# Designing a nanobody against a DUF3108 protein

The target was a DUF3108 domain-containing protein from *Pseudaestuariivita atlantica*, possibly a single domain of it. Its modelled binding site combined a largely acidic helical stretch, neighbouring strands and several loops. The binder was a 121-residue nanobody, numbered here sequentially along the chain. All structures and binding effects came from computation rather than measurement.

Target sequence: MALMTLILLGTGAEAASEKARFDVYLQGQKQGDLRVQGREKGAKYSAELRLKIKGDMPFTVEAKVQGQLVDAAYVPVKYTEKRTDADGKTGVTITYPEADGPPSVARRGEAAPHWLMPEAGTGLADPATVLWQLMQSRLPEAACNLDLRMFDGARILRLRTLEPAPRGPSITCNGNLFREKGFSDEELEVFDIVNFVIEYAPVRGGLMQTSRINLDLPQGRVILVRR

Starting nanobody: QVQLQESGGGLVQAGGSLRLSCAASGRTSSIFAMGWFRQAPGKEREFVAAIFLNIDRINYADSVKGRFTISRDNAKNTVYLQMNSLKPEDTAVYYCAAIVWTGRLTGTFYWGQGTQVTVSS

Structure prediction before any mutation:
């Protein structure tokens, strides 16, 4: 009786919110932080990311998205990204139509000749939606089962996790970030697929929470460690 | 700003060897890769080799694997291309490239002025 009463009282899925903070290490040195926040309420979602990197070449990136949940699928409505570095400020806004059709893209900064026209983003989510799907806490059986394309306003990338592997109480996923479209031949010939490893650790309620992400970037190995 | 200074080009008979050098100067702390491209007359510039400075990774074009070796000085913003078993098809202007970190997955390319390599048959 008490359990059934608690279930009925808990039917208000009013807002589910998750925050994560990671220390960012480059080549073993703490170089910054990453903040991720997601919120899902009813048929709506939002996500925000903030990356700060210090050192000789400091920069910040802020990204956010608002969208709808349609039959458990993430359908973005508006994405914004802003970057500040030593060379100034750049940014992009992707606005998705209410019906099927291409998004619109507004950009601050120079474009490259190999970048795609906005119609290439039709049916594809923005980077914040994709990263939120990678990093959010989920049941163990739902971890490590992603194959998602993203459109960043100019390029298409594919994020893919491979088979999950248990590691003690944790689950580890190998993954790849493929460069698919909107890159020059030089970019593709020099810079391979980015390999990453994401680790999920158990938390209360039977969920798994992102605890660590290792990325093999061409600039060096990056480790994100949850605070 | 990065500046690149190439050296070591020249004329060589088929089957011979050359060693190219490329020294980077300026704002070099953000260079994460250096490499070589080449352009023959009437052709597009093509990738030859790249070495990553902060990870243990070297990439070669299929056409040069086993004949060319890219390397770097221990402390340095200097890379070398050892070219062995040269063929007339290797005749091109060889460009050094430095790839600079901008906080994205891709970087900004800086190019040298090129050095001519000519392989006579």
């Amino acid at each position: 009786m008490a359990l059934m009463t608690l279930i009925l009282l808990g039917t208000g899925a009013e807002a589910a919110s998750e925050k994560a903070r990671f220390d960012v290490y480059l080549q073993g040195q703490k170089q910054g932080d990453l903040r991720v926040q997601g919120r899902e309420k009813g048929a709506k979602y939002s996500a925000e990311l903030r990356l700060k990197i210090k050192g000789d070449m400091p920069f910040t990136v802020e990204a956010k998205v608002q969208g709808q949940l349609v039959d458990a699928a993430y359908v973005p409505v508006k994405y914004t990204e802003k970057r500040t570095d030593a060379d100034g400020k750049t940014g992009v806004t992707i606005t998705y139509p209410e019906a099927d059709g291409p998004p619109s893209v507004a950009r601050r900064g120079e474009a490259a000749p190999h970048w795609l026209m906005p119609e290439a983003g039709t049916g594809l989510a923005d980077p914040a939606t994709v990263l939120w799907q990678l990093m959010q806490s989920r049941l163990p059986e739902a971890a490590c089962n992603l194959d998602l394309r993203m459109f960043d306003g100019a390029r298409i990338l594919r994020l893919r996790t491979l088979e999950p592997a248990p590691r003690g109480p944790s689950i580890t996923c190998n993954g790849n970030l493929f460069r698919e479209k909107g890159f020059s031949d030089e970019e593709l010939e020099v810079f391979d697929i980015v390999n990453f490893v994401i680790e999920y650790a158990p938390v209360r309620g039977g969920l798994m929470q992102t605890s660590r992400i290792n990325l093999d970037l061409p600039q060096g190995r990056v480790i994100l460690v949850r605070r | 700003q990065v500046q690149l200074q190439e050296s070591g080009g020249g004329l060589v008979q088929a089957g011979g060897s050359l060693r190219l050098s490329c020294a980077a100067s300026g704002r070099t702390s953000s260079i994460f890769a250096m490499g070589w491209f080449r352009q023959a007359p009437g052709k597009e510039r093509e990738f030859v080799a790249a070495i990553f400075l902060n990870i243990d990774r070297i990439n070669y074009a299929d056409s040069v694997k086993g004949r060319f070796t890219i390397s770097r000085d221990n402390a340095k913003n200097t890379v070398y291309l050892q070219m062995n078993s040269l063929k007339p098809e290797d005749t091109a202007v060889y460009y050094c490239a430095a790839i600079v970190w901008t906080g994205r997955l891709t970087g900004t390319f800086y190019w040298g002025q090129g050095t001519q390599v000519t392989v006579s048959s």

Each mutant was made from, and compared with, the incumbent, meaning the best design up to that point. Substitutions always refer to the nanobody.

## R27->F/I99->T

Predicted affinity fell sharply with R27->F/I99->T. In CDR1, R27 had only grazed target M57, while I99 in CDR3 had rested against target V190. The mutant could not be docked reliably. Polar threonine may have been a poor partner for valine, but the effects of the two substitutions could not be separated.

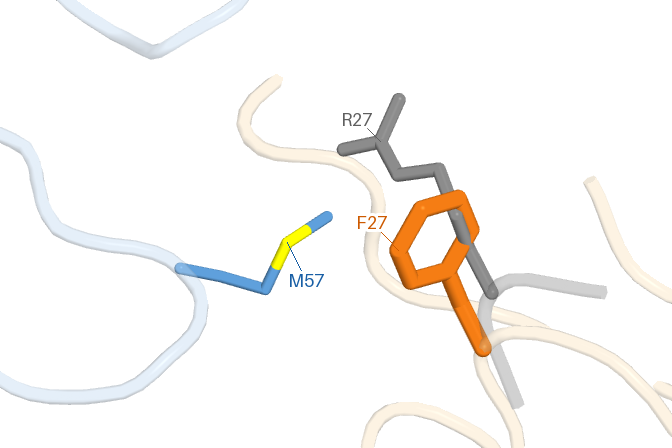
R27->F near target M57, with the old side chain in gray, the new one in orange and target residues in blue. Throughout, dashed lines are the polar contacts of just the one model drawn; the description keeps to bonds found in a majority of the models.

## N54->G

For N54->G in CDR2, predicted binding was much weaker. The asparagine had lain against target Q219 and hydrogen-bonded to its backbone, while its own backbone bonded to target Q27. No dependable complex emerged. Glycine removes the side chain and loosens a loop, and either could have contributed.

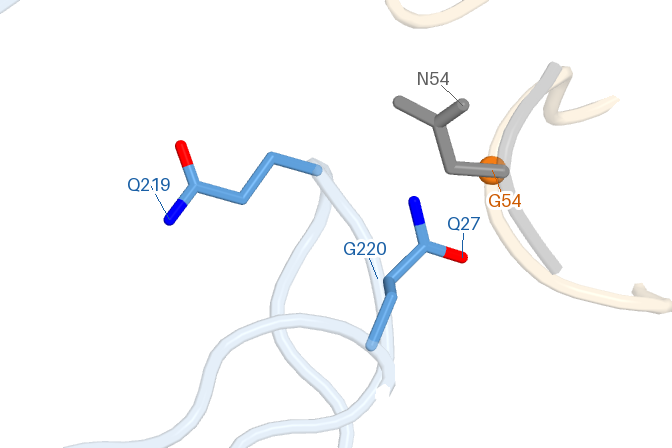
N54->G with target Q27, Q219 and G220.

## N54->I

N54->I was predicted to diminish binding, and the binding geometry was uncertain. Isoleucine supplies bulk but no side-chain hydrogen bonds, which suggested that bulk alone could not replace asparagine beside target Q219.

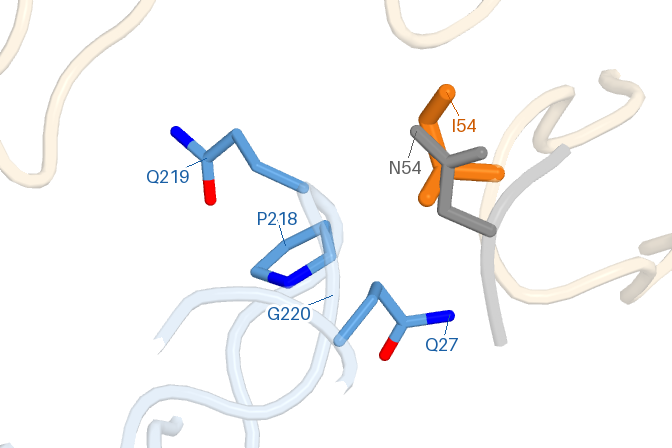
N54->I with target Q27, P218, Q219 and G220.

## S29->R

S29->R in CDR1 was predicted to be harmless but brought no gain. The serine had only brushed target D56. Arginine can pair with aspartate, yet it formed no lasting contact with the target, and the starting design remained the incumbent.

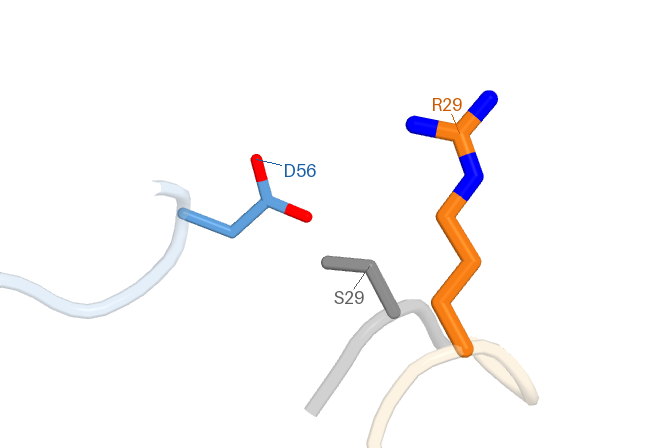
S29->R near target D56.

## R57->F

The predicted effect of R57->F was strongly negative. This CDR2 arginine had formed a salt bridge with target D192. The mutant had no trustworthy pose, but losing the charge and hydrogen-bond donors beside an acidic surface was a plausible cause.

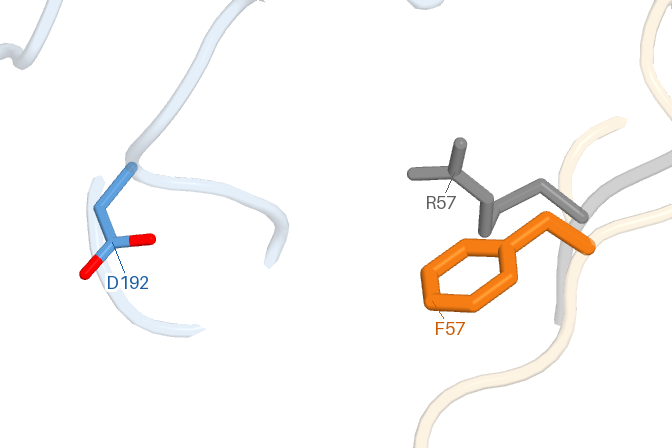
R57->F with target D192.

## N59->F

With N59->F, also in CDR2, predicted affinity dropped steeply. The asparagine had hydrogen-bonded to the backbone of target V190. A phenyl ring cannot make that bond and needs more room, which may explain why the mutant found no convincing placement.

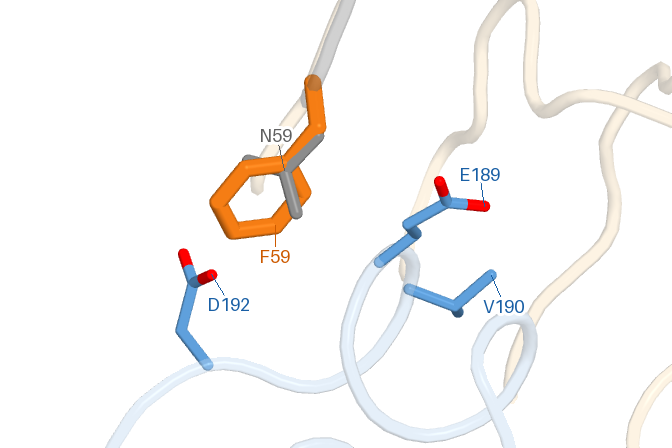
N59->F laid onto the earlier design's pose, with target E189, V190 and D192.

## I55->P

I55->P was predicted to be very harmful. The CDR2 isoleucine had sat against target P218 and G220, and the mutant gave no reliable complex. Proline restricts the backbone and removes its amide hydrogen, so it may have distorted the loop that also carried N54.

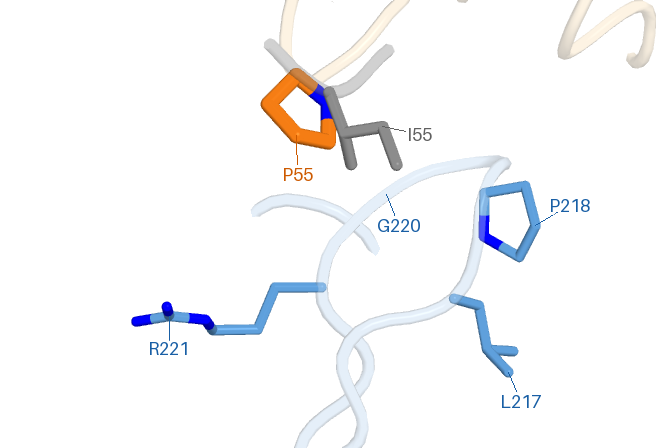
I55->P with target L217, P218, G220 and R221.

## R104->K/F109->M

Predicted binding was weaker with the CDR3 pair R104->K/F109->M. R104 had stood near the like-charged target R83, whereas lysine formed a salt bridge with target E81. F109 had covered target E186, E187 and V190, but methionine missed V190. Elsewhere, binder R27 paired with target D87 and binder L105 met target L217. Lost aromatic packing may have outweighed these gains, although neither substitution was tried alone.

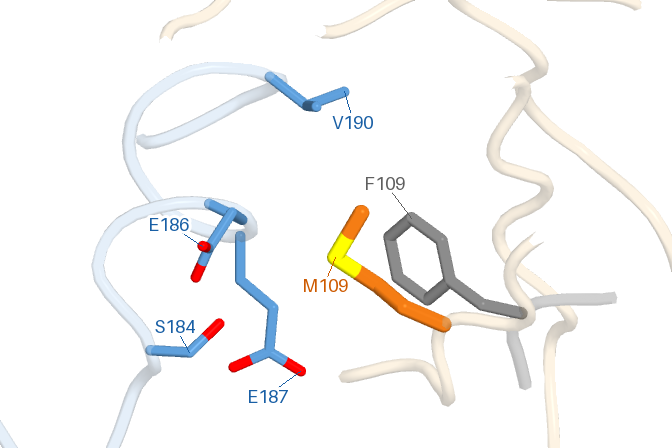
F109->M with target S184, E186, E187 and V190.

## T106->D/G107->D

Predicted affinity rose greatly with T106->D/G107->D in CDR3, and this mutant became the incumbent. T106 had hydrogen-bonded to target R155 and touched both it and F183. D106 instead formed a salt bridge with R155 and a hydrogen bond with target W115, packing against both. G107 had made no stable contact, but D107 paired with target R179 and bonded through its backbone to target E187. Binder R104 and L105 also gained packing, against target R83 and R155 respectively.

Matching this basic patch apparently outweighed placing both aspartates near the acidic E187. The credit belonged to the pair jointly.

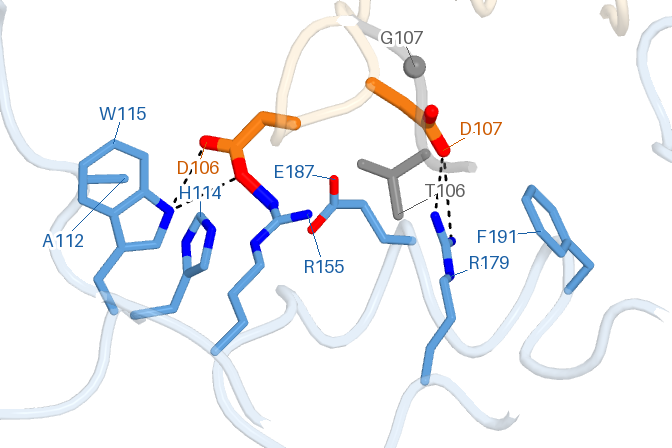
T106->D/G107->D, with the old binder laid onto the new pose, beside target W115, R155, R179 and E187.

## G103->R

G103->R in CDR3 had a negative predicted effect. The glycine backbone had hydrogen-bonded to target R83. Arginine gave up that bond, formed salt bridges with target D85 and D87, and packed against D85 and M57. Binder D106 gained a hydrogen bond to target H114, but binder I55 lost target P218 and binder R104 moved away from target R83. The new ion pairs seemingly did not repay those rearrangements.

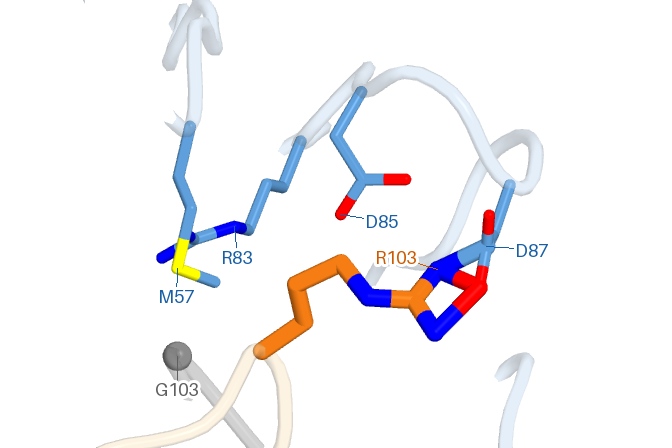
G103->R, with the old binder laid onto the new pose, beside target M57, R83, D85 and D87.

## G103->L

G103->L was predicted to boost binding and was carried forward with the two aspartates. Leucine kept the backbone bond to target R83 and added packing against target F59, R83, T84 and D85. Binder R104 lost its contact with R83, including the like-charge approach, and a salt bridge with D85. A medium-sized apolar side chain appeared to suit this strand surface, since even polar residues offer carbon atoms to pack against.

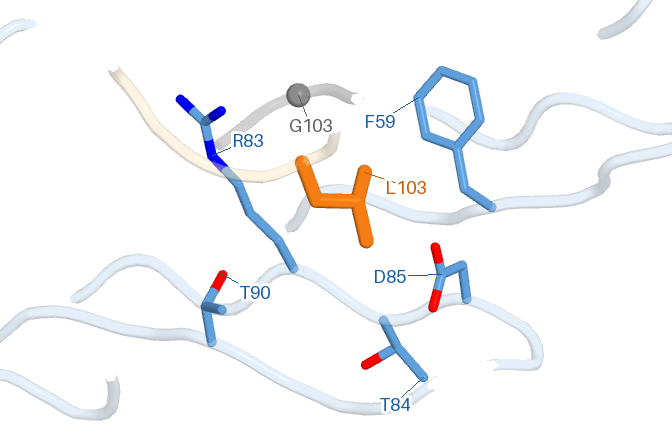
G103->L, with the old binder laid onto the new pose, beside target F59, R83, T84, D85 and T90.

## N54->G

On the new incumbent, N54->G again left predicted binding far weaker. This time a pose was available: glycine kept the backbone bond to target Q27 but lost both the hydrogen bond and the packing with target Q219. That pointed to the asparagine side chain as an important contributor.

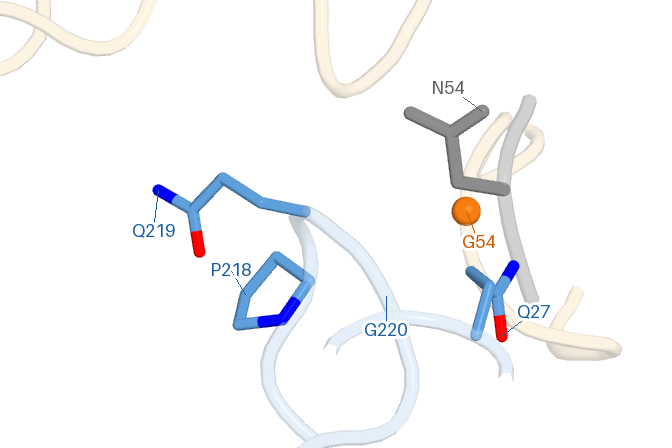
N54->G with target Q27, P218, Q219 and G220.

## F52->L

F52->L in CDR2 was predicted to be helpful and joined the incumbent. Phenylalanine had touched target V190, F191 and P218, while leucine kept only F191. Binder A50 now reached V190, binder N54 bonded to the P218 backbone, and binder D106 met target A112. Meanwhile, binder F32 lost target Q219, and binder L103 lost target F59 and its bond to R83. The smaller side chain may have let its neighbours settle closer, but these mixed changes did not clearly explain the gain.

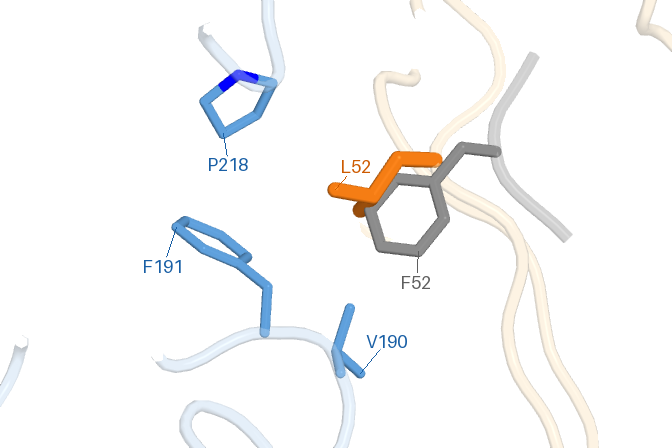
F52->L with target V190, F191 and P218.

## F32->W/N54->T

Predicted affinity fell heavily with F32->W/N54->T. In CDR1, tryptophan kept the phenylalanine's contacts with target F191 and P218 and added V190 and Q219. Threonine preserved the bonds to the target P218 and Q219 backbones but lost the one to Q27.

The pose shifted. Binder A50, L52 and I55 left target V190, F191 and G220 respectively, although L52 gained P218, binder W111 met target E186, and binder D106 regained its salt bridge with target R155. The larger ring might have displaced CDR2, but neither substitution could be blamed alone.

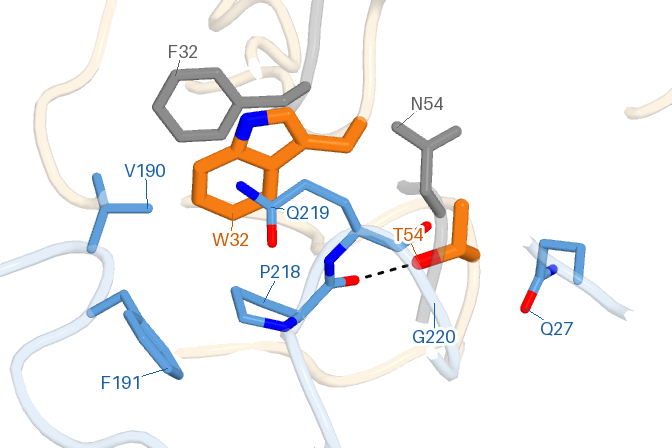
F32->W/N54->T with target Q27, V190, F191, P218, Q219 and G220.

## The final design

The best design carried F52->L/G103->L/T106->D/G107->D. Its predicted binding was far stronger than that of the start, and its interface was modelled with confidence.

Final nanobody: QVQLQESGGGLVQAGGSLRLSCAASGRTSSIFAMGWFRQAPGKEREFVAAILLNIDRINYADSVKGRFTISRDNAKNTVYLQMNSLKPEDTAVYYCAAIVWTLRLDDTFYWGQGTQVTVSS

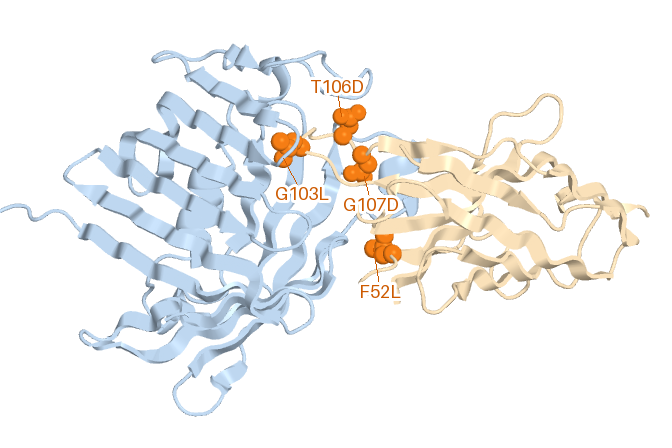
The final complex, with the target in pale blue, the binder in pale orange and side chains that differ from the start as orange spheres.

## What the predictions favored

In CDR3, the predictions favored aspartates at 106 and 107, facing the target's W115, R155 and R179 region. D107 kept its salt bridge with R179, while D106 ended up packing against target A112 and W115. Position 103 suited leucine, lying across target R83, T84, D85 and T90.

Around target V190, F191 and P218, the favored design placed apolar side chains: F32, A50, F109 and leucine rather than phenylalanine at 52. CDR2 also needed polar groups able to bond to the target backbone, with N54 at P218 and Q219, N59 at V190, and R57, originally paired with D192, at I193. Between them, I55 packed against target D216, G220 and R221.

The predictions argued against glycine or isoleucine at 54, proline at 55, phenylalanine at 57 or 59, and arginine at 103. Substitutions at 27, 32, 99, 104 and 109 were disfavored only in pairs, so their individual effects remained open. Added salt bridges or bulk did not guarantee stronger predicted binding when existing contacts were lost.